# Nanobody interface review: a translation elongation factor-like protein

The target is a translation elongation factor-like protein from unclassified Candidatus Peregrinibacteria.

Target sequence: MKTCGVCEGYFDKIEVAIIKLTGTLKVGERIIFEKIDGLFEQKVESMQINRKDVKRAKAGSDIGLKVAMKPNVGTTVYKVIQ

Starting nanobody, numbered sequentially: QVQLQESGGGLVQPGGSLRLSCAASGSSFSIPIMGWYRQAPGKQRELVAAITRDGQTLYADSVKGRFTISRDNAKNTVYLQMNSLKPEDTAVYYCTAQGSSSRRFYWGQGTQVTVSS

Predicted complex (target, then binder):
Amino acid sequence: MKTCGVCEGYFDKIEVAIIKLTGTLKVGERIIFEKIDGLFEQKVESMQINRKDVKRAKAGSDIGLKVAMKPNVGTTVYKVIQ
Amino acid sequence: QVQLQESGGGLVQPGGSLRLSCAASGSSFSIPIMGWYRQAPGKQRELVAAITRDGQTLYADSVKGRFTISRDNAKNTVYLQMNSLKPEDTAVYYCTAQGSSSRRFYWGQGTQVTVSS
């Protein structure tokens, strides 16, 4: 696994985490992050930059990431390597 | 429903080794991620190590180079080889697993590891 970002915030009504990317991320990749009661792995199903859907994003981007579970704010997001 | 059963804890001298095991039962599906957390008295529980179904690993900085996580997918079993143990590693160690078809997370009952001279 590689680090790919840090969770900076979360909007609970729309289930979107705000991630500052430190590596490239693409739709279809798998990510891992810590939530309140353990590690959670999910597939990236959608992500946005400036409220527009994107299929990939580079390091340095702030993205909105649809998540199934709330990440701990400040936690590292990891990418499963494929 | 997934049940997790830890084993392998005990008392060991500093510099010693232990191997923890955790078998998951009650699931016909491969578990996406398994791992170990620990909690020392008066401290918050912390992630120790995790391993994905395809064998990718994550370690806490405090255990890198000393601990090795592995899994046997045929047995749904995760292992933690703990080498060069320090008194600071003393804690209850909990096996954890993510359910593949639910948002549930499963925890074992814990196994005590005590490192004392």
């Amino acid at each position: 696994m590689k680090t790919c970002g840090v969770c900076e915030g979360y909007f609970d009504k729309i289930e979107v985490a705000i991630i500052k990317l430190t590596g490239t991320l693409k739709v279809g990749e798998r990510i891992i992050f810590e939530k309140i009661d353990g590690l959670f792995e999910q597939k990236v199903e959608s992500m946005q930059i400036n409220r527009k859907d994107v299929k990939r994003a580079k390091a340095g981007s702030d993205i909105g990431l649809k998540v199934a579970m709330k990440p701990n704010v400040g936690t590292t997001v990891y990418k499963v390597i494929q | 429903q997934v049940q997790l059963q830890e084993s392998g804890g005990g008392l060991v001298q500093p510099g010693g080794s232990l191997r923890l095991s955790c078998a998951a039962s009650g699931s016909s599906f491969s578990i996406p991620i398994m791992g170990w957390y620990r909690q020392a008295p008066g401290k918050q529980r912390e992630l120790v190590a995790a391993i994905t179904r395809d064998g990718q690993t994550l370690y806490a900085d405090s255990v890198k180079g000393r601990f090795t996580i592995s899994r046997d997918n045929a047995k749904n079993t995760v292992y933690l080889q703990m080498n060069s143990l320090k008194p600071e590693d003393t804690a209850v160690y909990y096996c954890t697993a993510q359910g593949s078809s639910s948002r549930r997370f499963y925890w074992g009952q814990g196994t005590q590891v005590t490192v004392s001279s």

All structures and changes in binding described here are computed predictions, not measurements.

## The CDR loops and target M1, L39 and A68

The first variant is Q56→M + L58→F, in CDR2. Binder Q56 hydrogen-bonds to the backbone of target M1 and I81 and packs against V80 and I81, while binder L58 rests on target Y78. Against the parent sequence, here the starting design, the pair is predicted to make a far poorer binder. No reliable pose emerges. Methionine cannot reproduce glutamine's hydrogen bonds, but either replacement could be responsible.

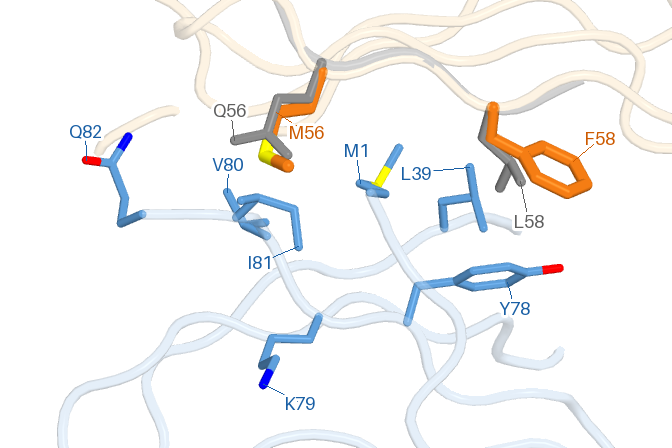
Q56→M + L58→F laid onto the parent's pose near target M1, Y78 and I81, with old side chains gray, new ones orange and target residues blue. Dashes in these pictures mark polar contacts in a single prediction; some don't hold up in repeat predictions, and the text doesn't count them.

R103→G removes a CDR3 side chain that bonds to the backbone of target A68 and lies against A68 and M69. The result is a comparable predicted binder. Glycine only grazes target K35, F40 and M69, suggesting that the arginine's contacts are dispensable here.

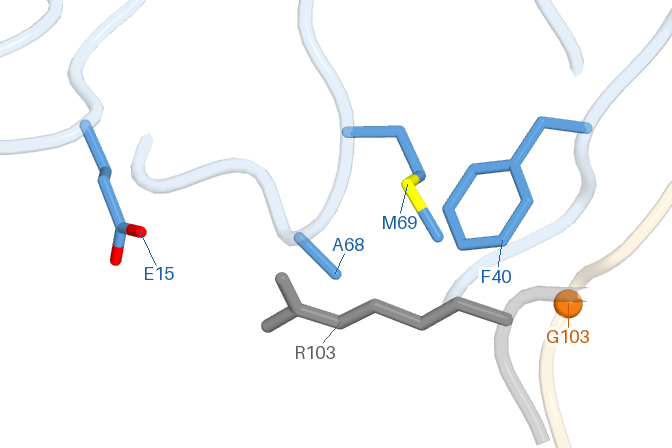
R103→G beside target F40, A68 and M69.

I33→H + R103→W changes that arginine along with CDR1's I33, which touches target I32 and L39. Predicted affinity stays level. Histidine keeps only target L39, and tryptophan meets F40 and A68, so contacts gained may offset those lost.

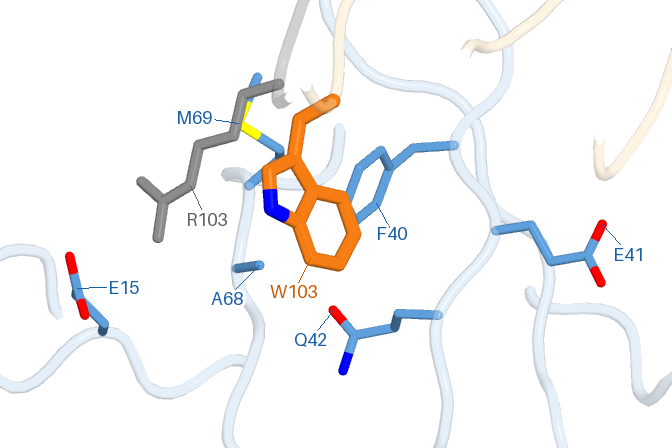
R103→W beside target F40, A68 and M69.

I33→V + T52→N shortens the same isoleucine and replaces binder T52, which touches target M1. The expectation is unchanged binding. Valine reaches target I32, L39 and E41, and asparagine retains M1, probably preserving enough of the original packing.

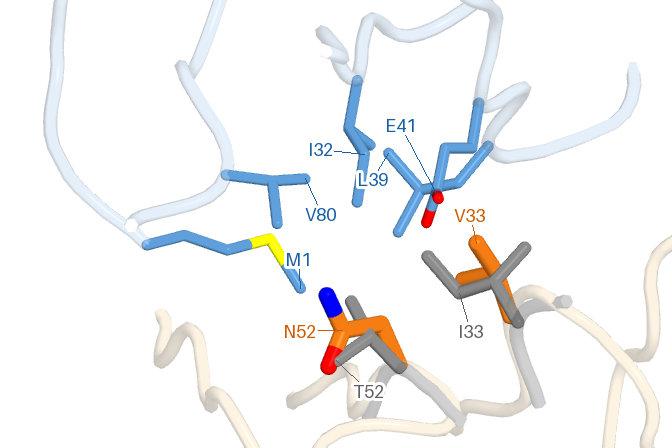
I33→V + T52→N near target M1, I32, L39 and E41.

Q56→L + R103→K replaces the binder's links to the backbone of target M1, I81 and A68. This variant will presumably bind far more weakly than the parent sequence. Its placement on the target is uncertain. Since position 103 tolerates glycine, suspicion falls on leucine, whose side chain cannot form hydrogen bonds.

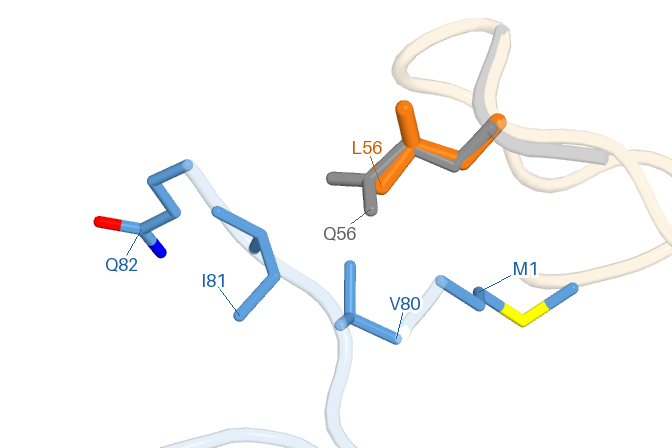
Q56→L near target M1, V80 and I81.

Q56→Y + L58→R puts larger side chains where the binder meets target M1, Y78, V80 and I81. It is modelled as a far weaker binder, with no dependable pose. Tyrosine can hydrogen-bond, but its bulky ring may not fit where glutamine does; the arginine could also contribute.

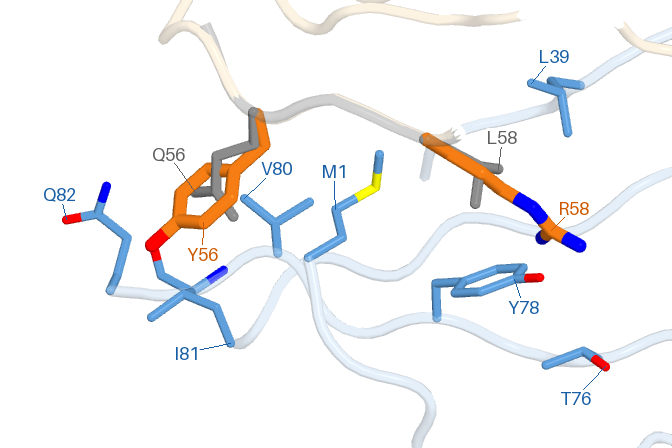
Q56→Y + L58→R laid onto the parent's pose near target M1, Y78 and I81.

## Binder positions 52 and 105 and their surroundings

T52→L exchanges the small polar residue against target M1 for a larger hydrophobic one. It is predicted to make a better binder and becomes the parent sequence. Leucine spans target M1, I32 and V80. Covering this nonpolar patch apparently outweighs the contacts that binder I33 loses with target I32, and binder Y37 with G38 and L39.

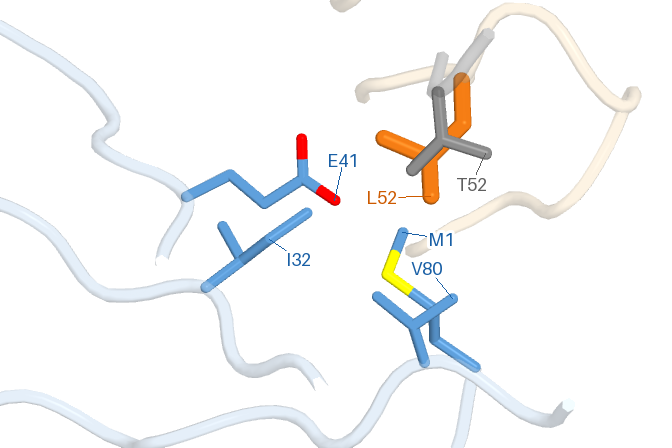
T52→L among target M1, I32 and V80.

S100→R + F105→N alters CDR3, where S100 has no steady target contact and F105 lies on target D37, G38 and L39. The result is a stronger predicted binder, and both replacements carry forward. Asparagine still packs against D37 and G38 and adds a hydrogen bond to the L39 backbone, while binder R100 finds no lasting partner. An amide plausibly suits this exposed backbone better than a phenyl ring, although neither replacement is tested alone.

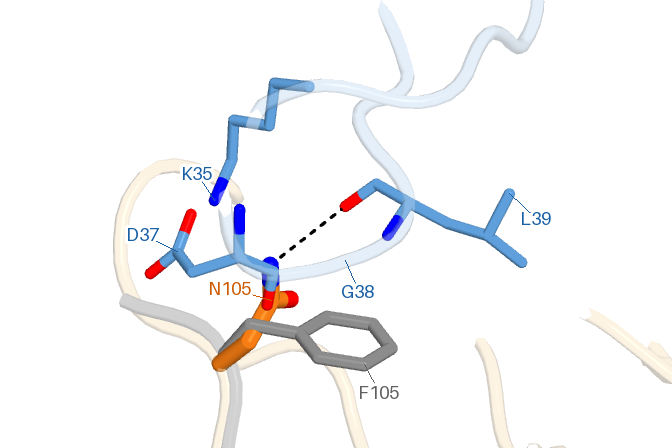
F105→N beside target K35, D37, G38 and L39.

L52→T + T57→A reverts the leucine covering target M1, I32 and V80, and changes binder T57, whose backbone bonds to that of M1. Predicted affinity rises, making this the parent sequence. Both new residues only brush the target, but binder P32, I33 and Q56 gain packing on target E41, L39 and V80, respectively. The interface may settle better overall, though the two replacements' effects cannot be separated.

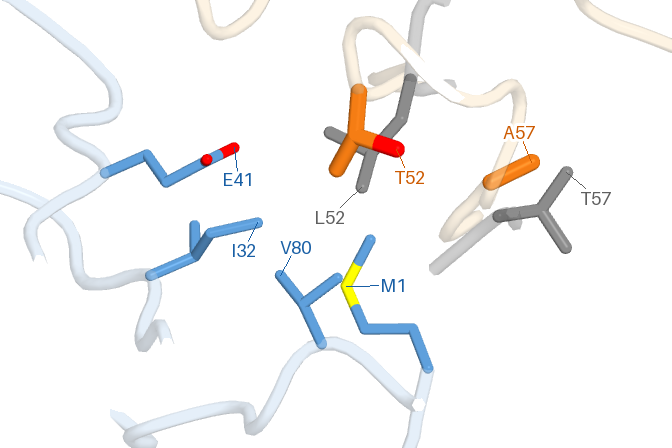
L52→T + T57→A near target M1, I32, E41 and V80.

## CDR1, Q56 and the target strand from L39 to E41

I33→V trims the binder side chain touching target I32 and L39. Binding is expected to stay about the same, so the parent sequence stands. Valine keeps both contacts and adds target E41, suggesting that either branched hydrophobic residue serves.

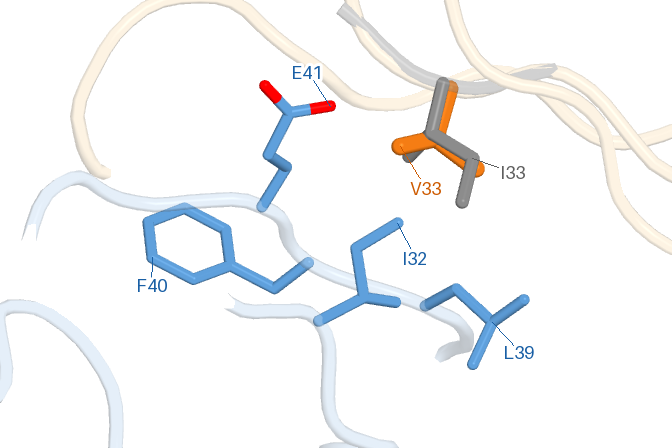
I33→V beside target I32, L39 and E41.

S30→D + Q56→S changes a binder serine with no stable contact and the glutamine bridging target M1 and I81. The variant will presumably bind far more weakly. Serine at 56 keeps the M1 bond but seems too short to reach I81, and glutamine's packing disappears. Binder R100 now pairs with target E41 but also approaches the like charge of target R30. The aspartate's share in the loss is unknown.

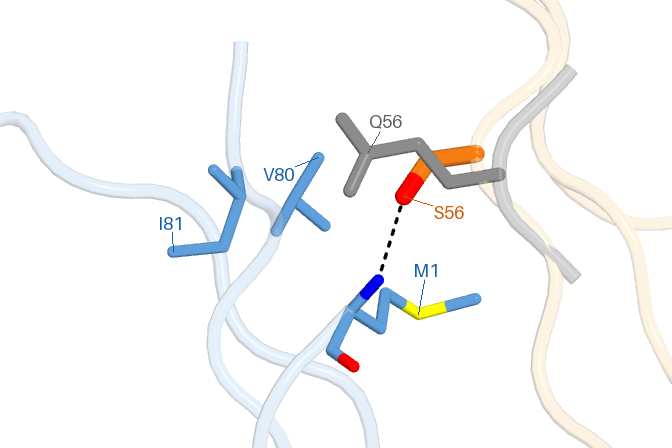
Q56→S near target M1, V80 and I81.

P32→G + I33→V changes neighbouring binder residues, the proline resting on target E41 and the isoleucine on I32 and L39. Modelled binding is essentially no different from the parent's. Glycine makes no steady contact and valine keeps only L39. New packing by framework Y37 and L47 on target E34 may compensate.

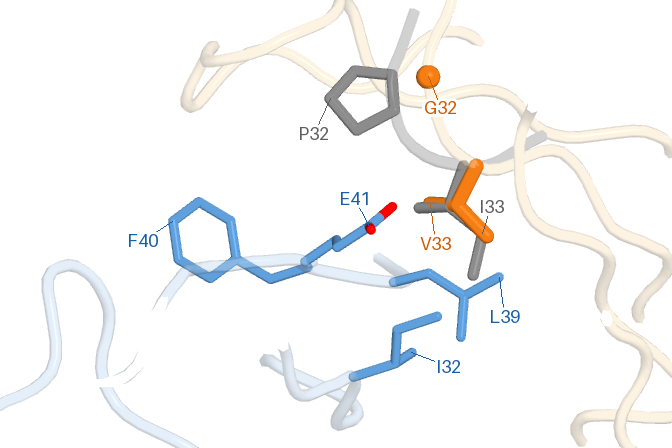
P32→G + I33→V near target I32, L39 and E41.

Q56→S + Q98→M replaces the bridge between target M1 and I81, plus a CDR3 glutamine that packs against target F40 and E41 and bonds to the E41 backbone. The pair is predicted to leave a poorer binder. Serine again holds only M1, while methionine keeps the packing at 98 without the bond. The shortened side chain at 56 is the likelier cause, given the other losses involving that position.

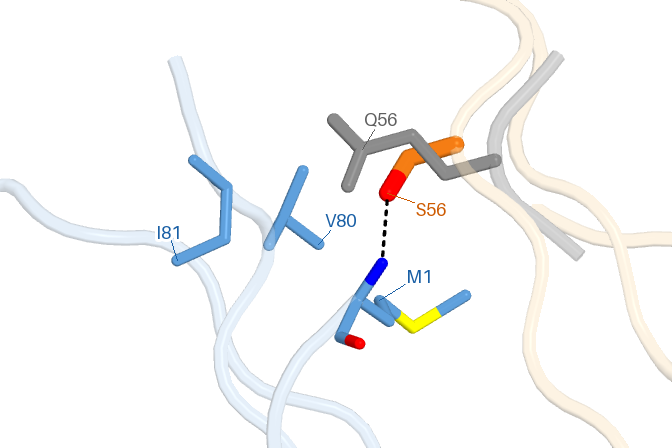
Q56→S beside target M1, V80 and I81.

## Binder P32 and CDR3 around target F40 and E41

P32→G + R103→G removes the proline on target E41 and an arginine that now only skims target K35 and M69. The result is a far weaker predicted binder. Neither glycine makes substantial contact, and binder N105 loses its hydrogen bonds with target D37. Each replacement is tolerated in other variants, so loosening both loops at once may be the problem.

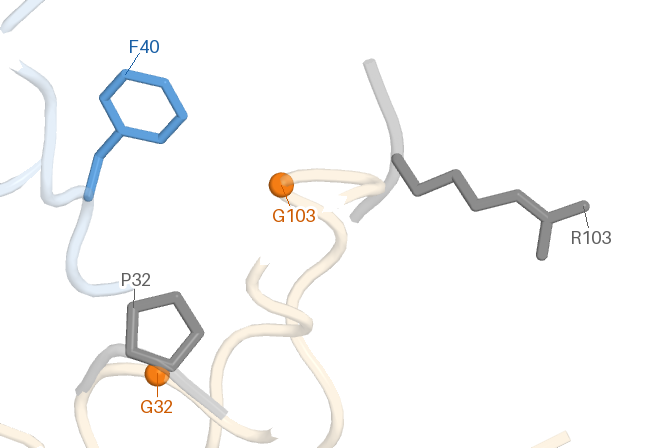
P32→G + R103→G near target F40, with the old binder laid onto the new pose.

P32→L offers a larger side chain at the proline's contact with target E41. Predicted affinity is about level. Leucine lightly touches target R30 and E41, and binder N105 loses its hold on target D37. A new bond from the backbone of binder I33 to E41 may balance that loss.

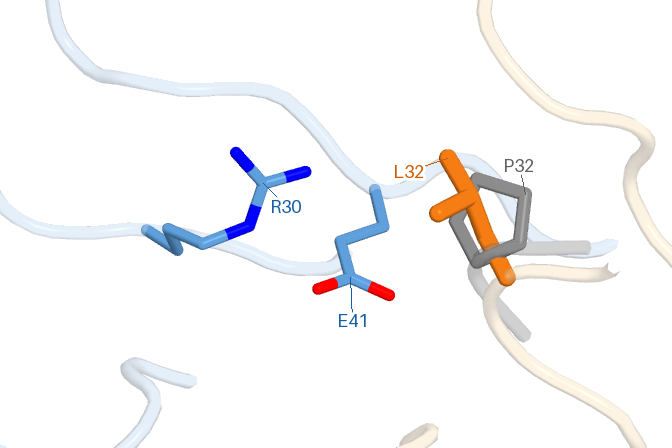
P32→L near target R30 and E41.

P32→A + A57→V shrinks the residue on target E41 and enlarges one that grazes target M1. The expectation is weaker binding. Both new residues make only marginal contact, and binder N105 again loses target D37. That also happens with P32→L at no predicted cost, so the contacts do not explain this result.

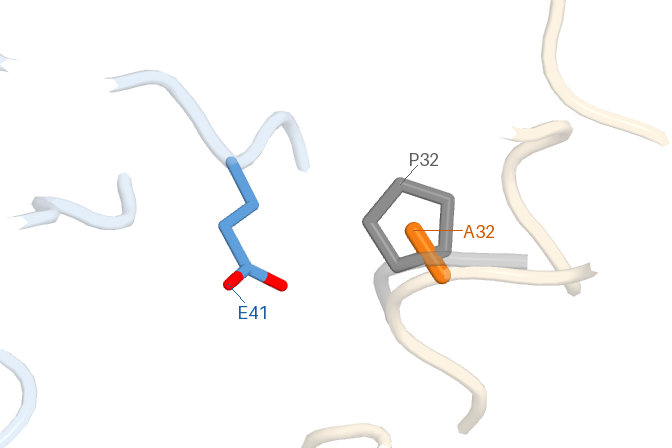
P32→A beside target E41.

Q98→M + R103→G replaces the glutamine on target F40 and E41 and the arginine near K35 and M69. This variant will presumably bind on par with the parent sequence, which is retained. Methionine preserves the packing without the E41 bond, and the glycine's backbone bonds to target K35. The hydrogen bond at 98 therefore looks replaceable in this setting.

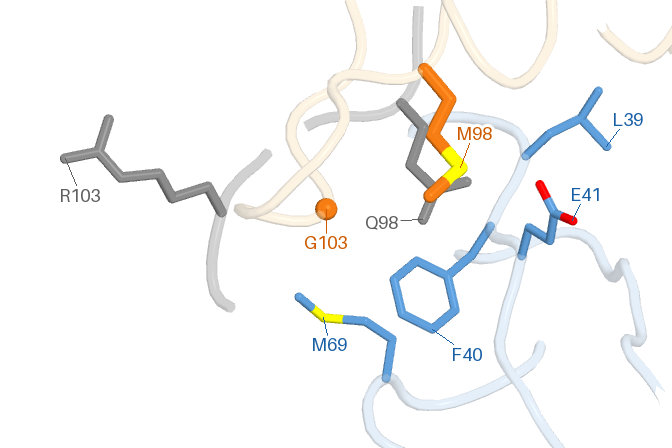
Q98→M + R103→G near target F40, E41 and M69.

## The whole interface

The best design carries T57→A + S100→R + F105→N, with position 52 back at threonine. It is predicted to bind far better than the start, with a confidently modelled interface.

Final sequence: QVQLQESGGGLVQPGGSLRLSCAASGSSFSIPIMGWYRQAPGKQRELVAAITRDGQALYADSVKGRFTISRDNAKNTVYLQMNSLKPEDTAVYYCTAQGRSSRRNYWGQGTQVTVSS

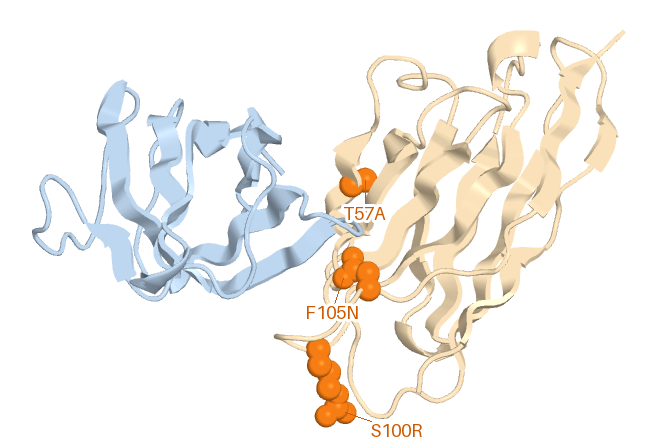
The final complex, with the target pale blue, the binder pale orange and side chains that differ from the start as orange spheres.

The predictions favor a binder that hydrogen-bonds to this target's exposed backbone and packs against the hydrophobic side chains nearby. The clearest preference is glutamine at 56, long and polar enough to bridge target M1 and I81. Asparagine at 105, introduced together with R100, appears well suited to target K35, D37 and L39. Framework Y37 and W107 bond to target E34 and D37, and L47 covers L39, though alternatives to these are untested.

Around those anchors, the predictions favor isoleucine or valine at binder 33, leucine at 58, and T52 paired with A57. Position 98 appears to accept glutamine or methionine against target F40 and E41, and position 103 is fairly permissive. They argue against replacing Q56, although every such variant carries a second change, against glycine at both 32 and 103, and against P32→A + A57→V.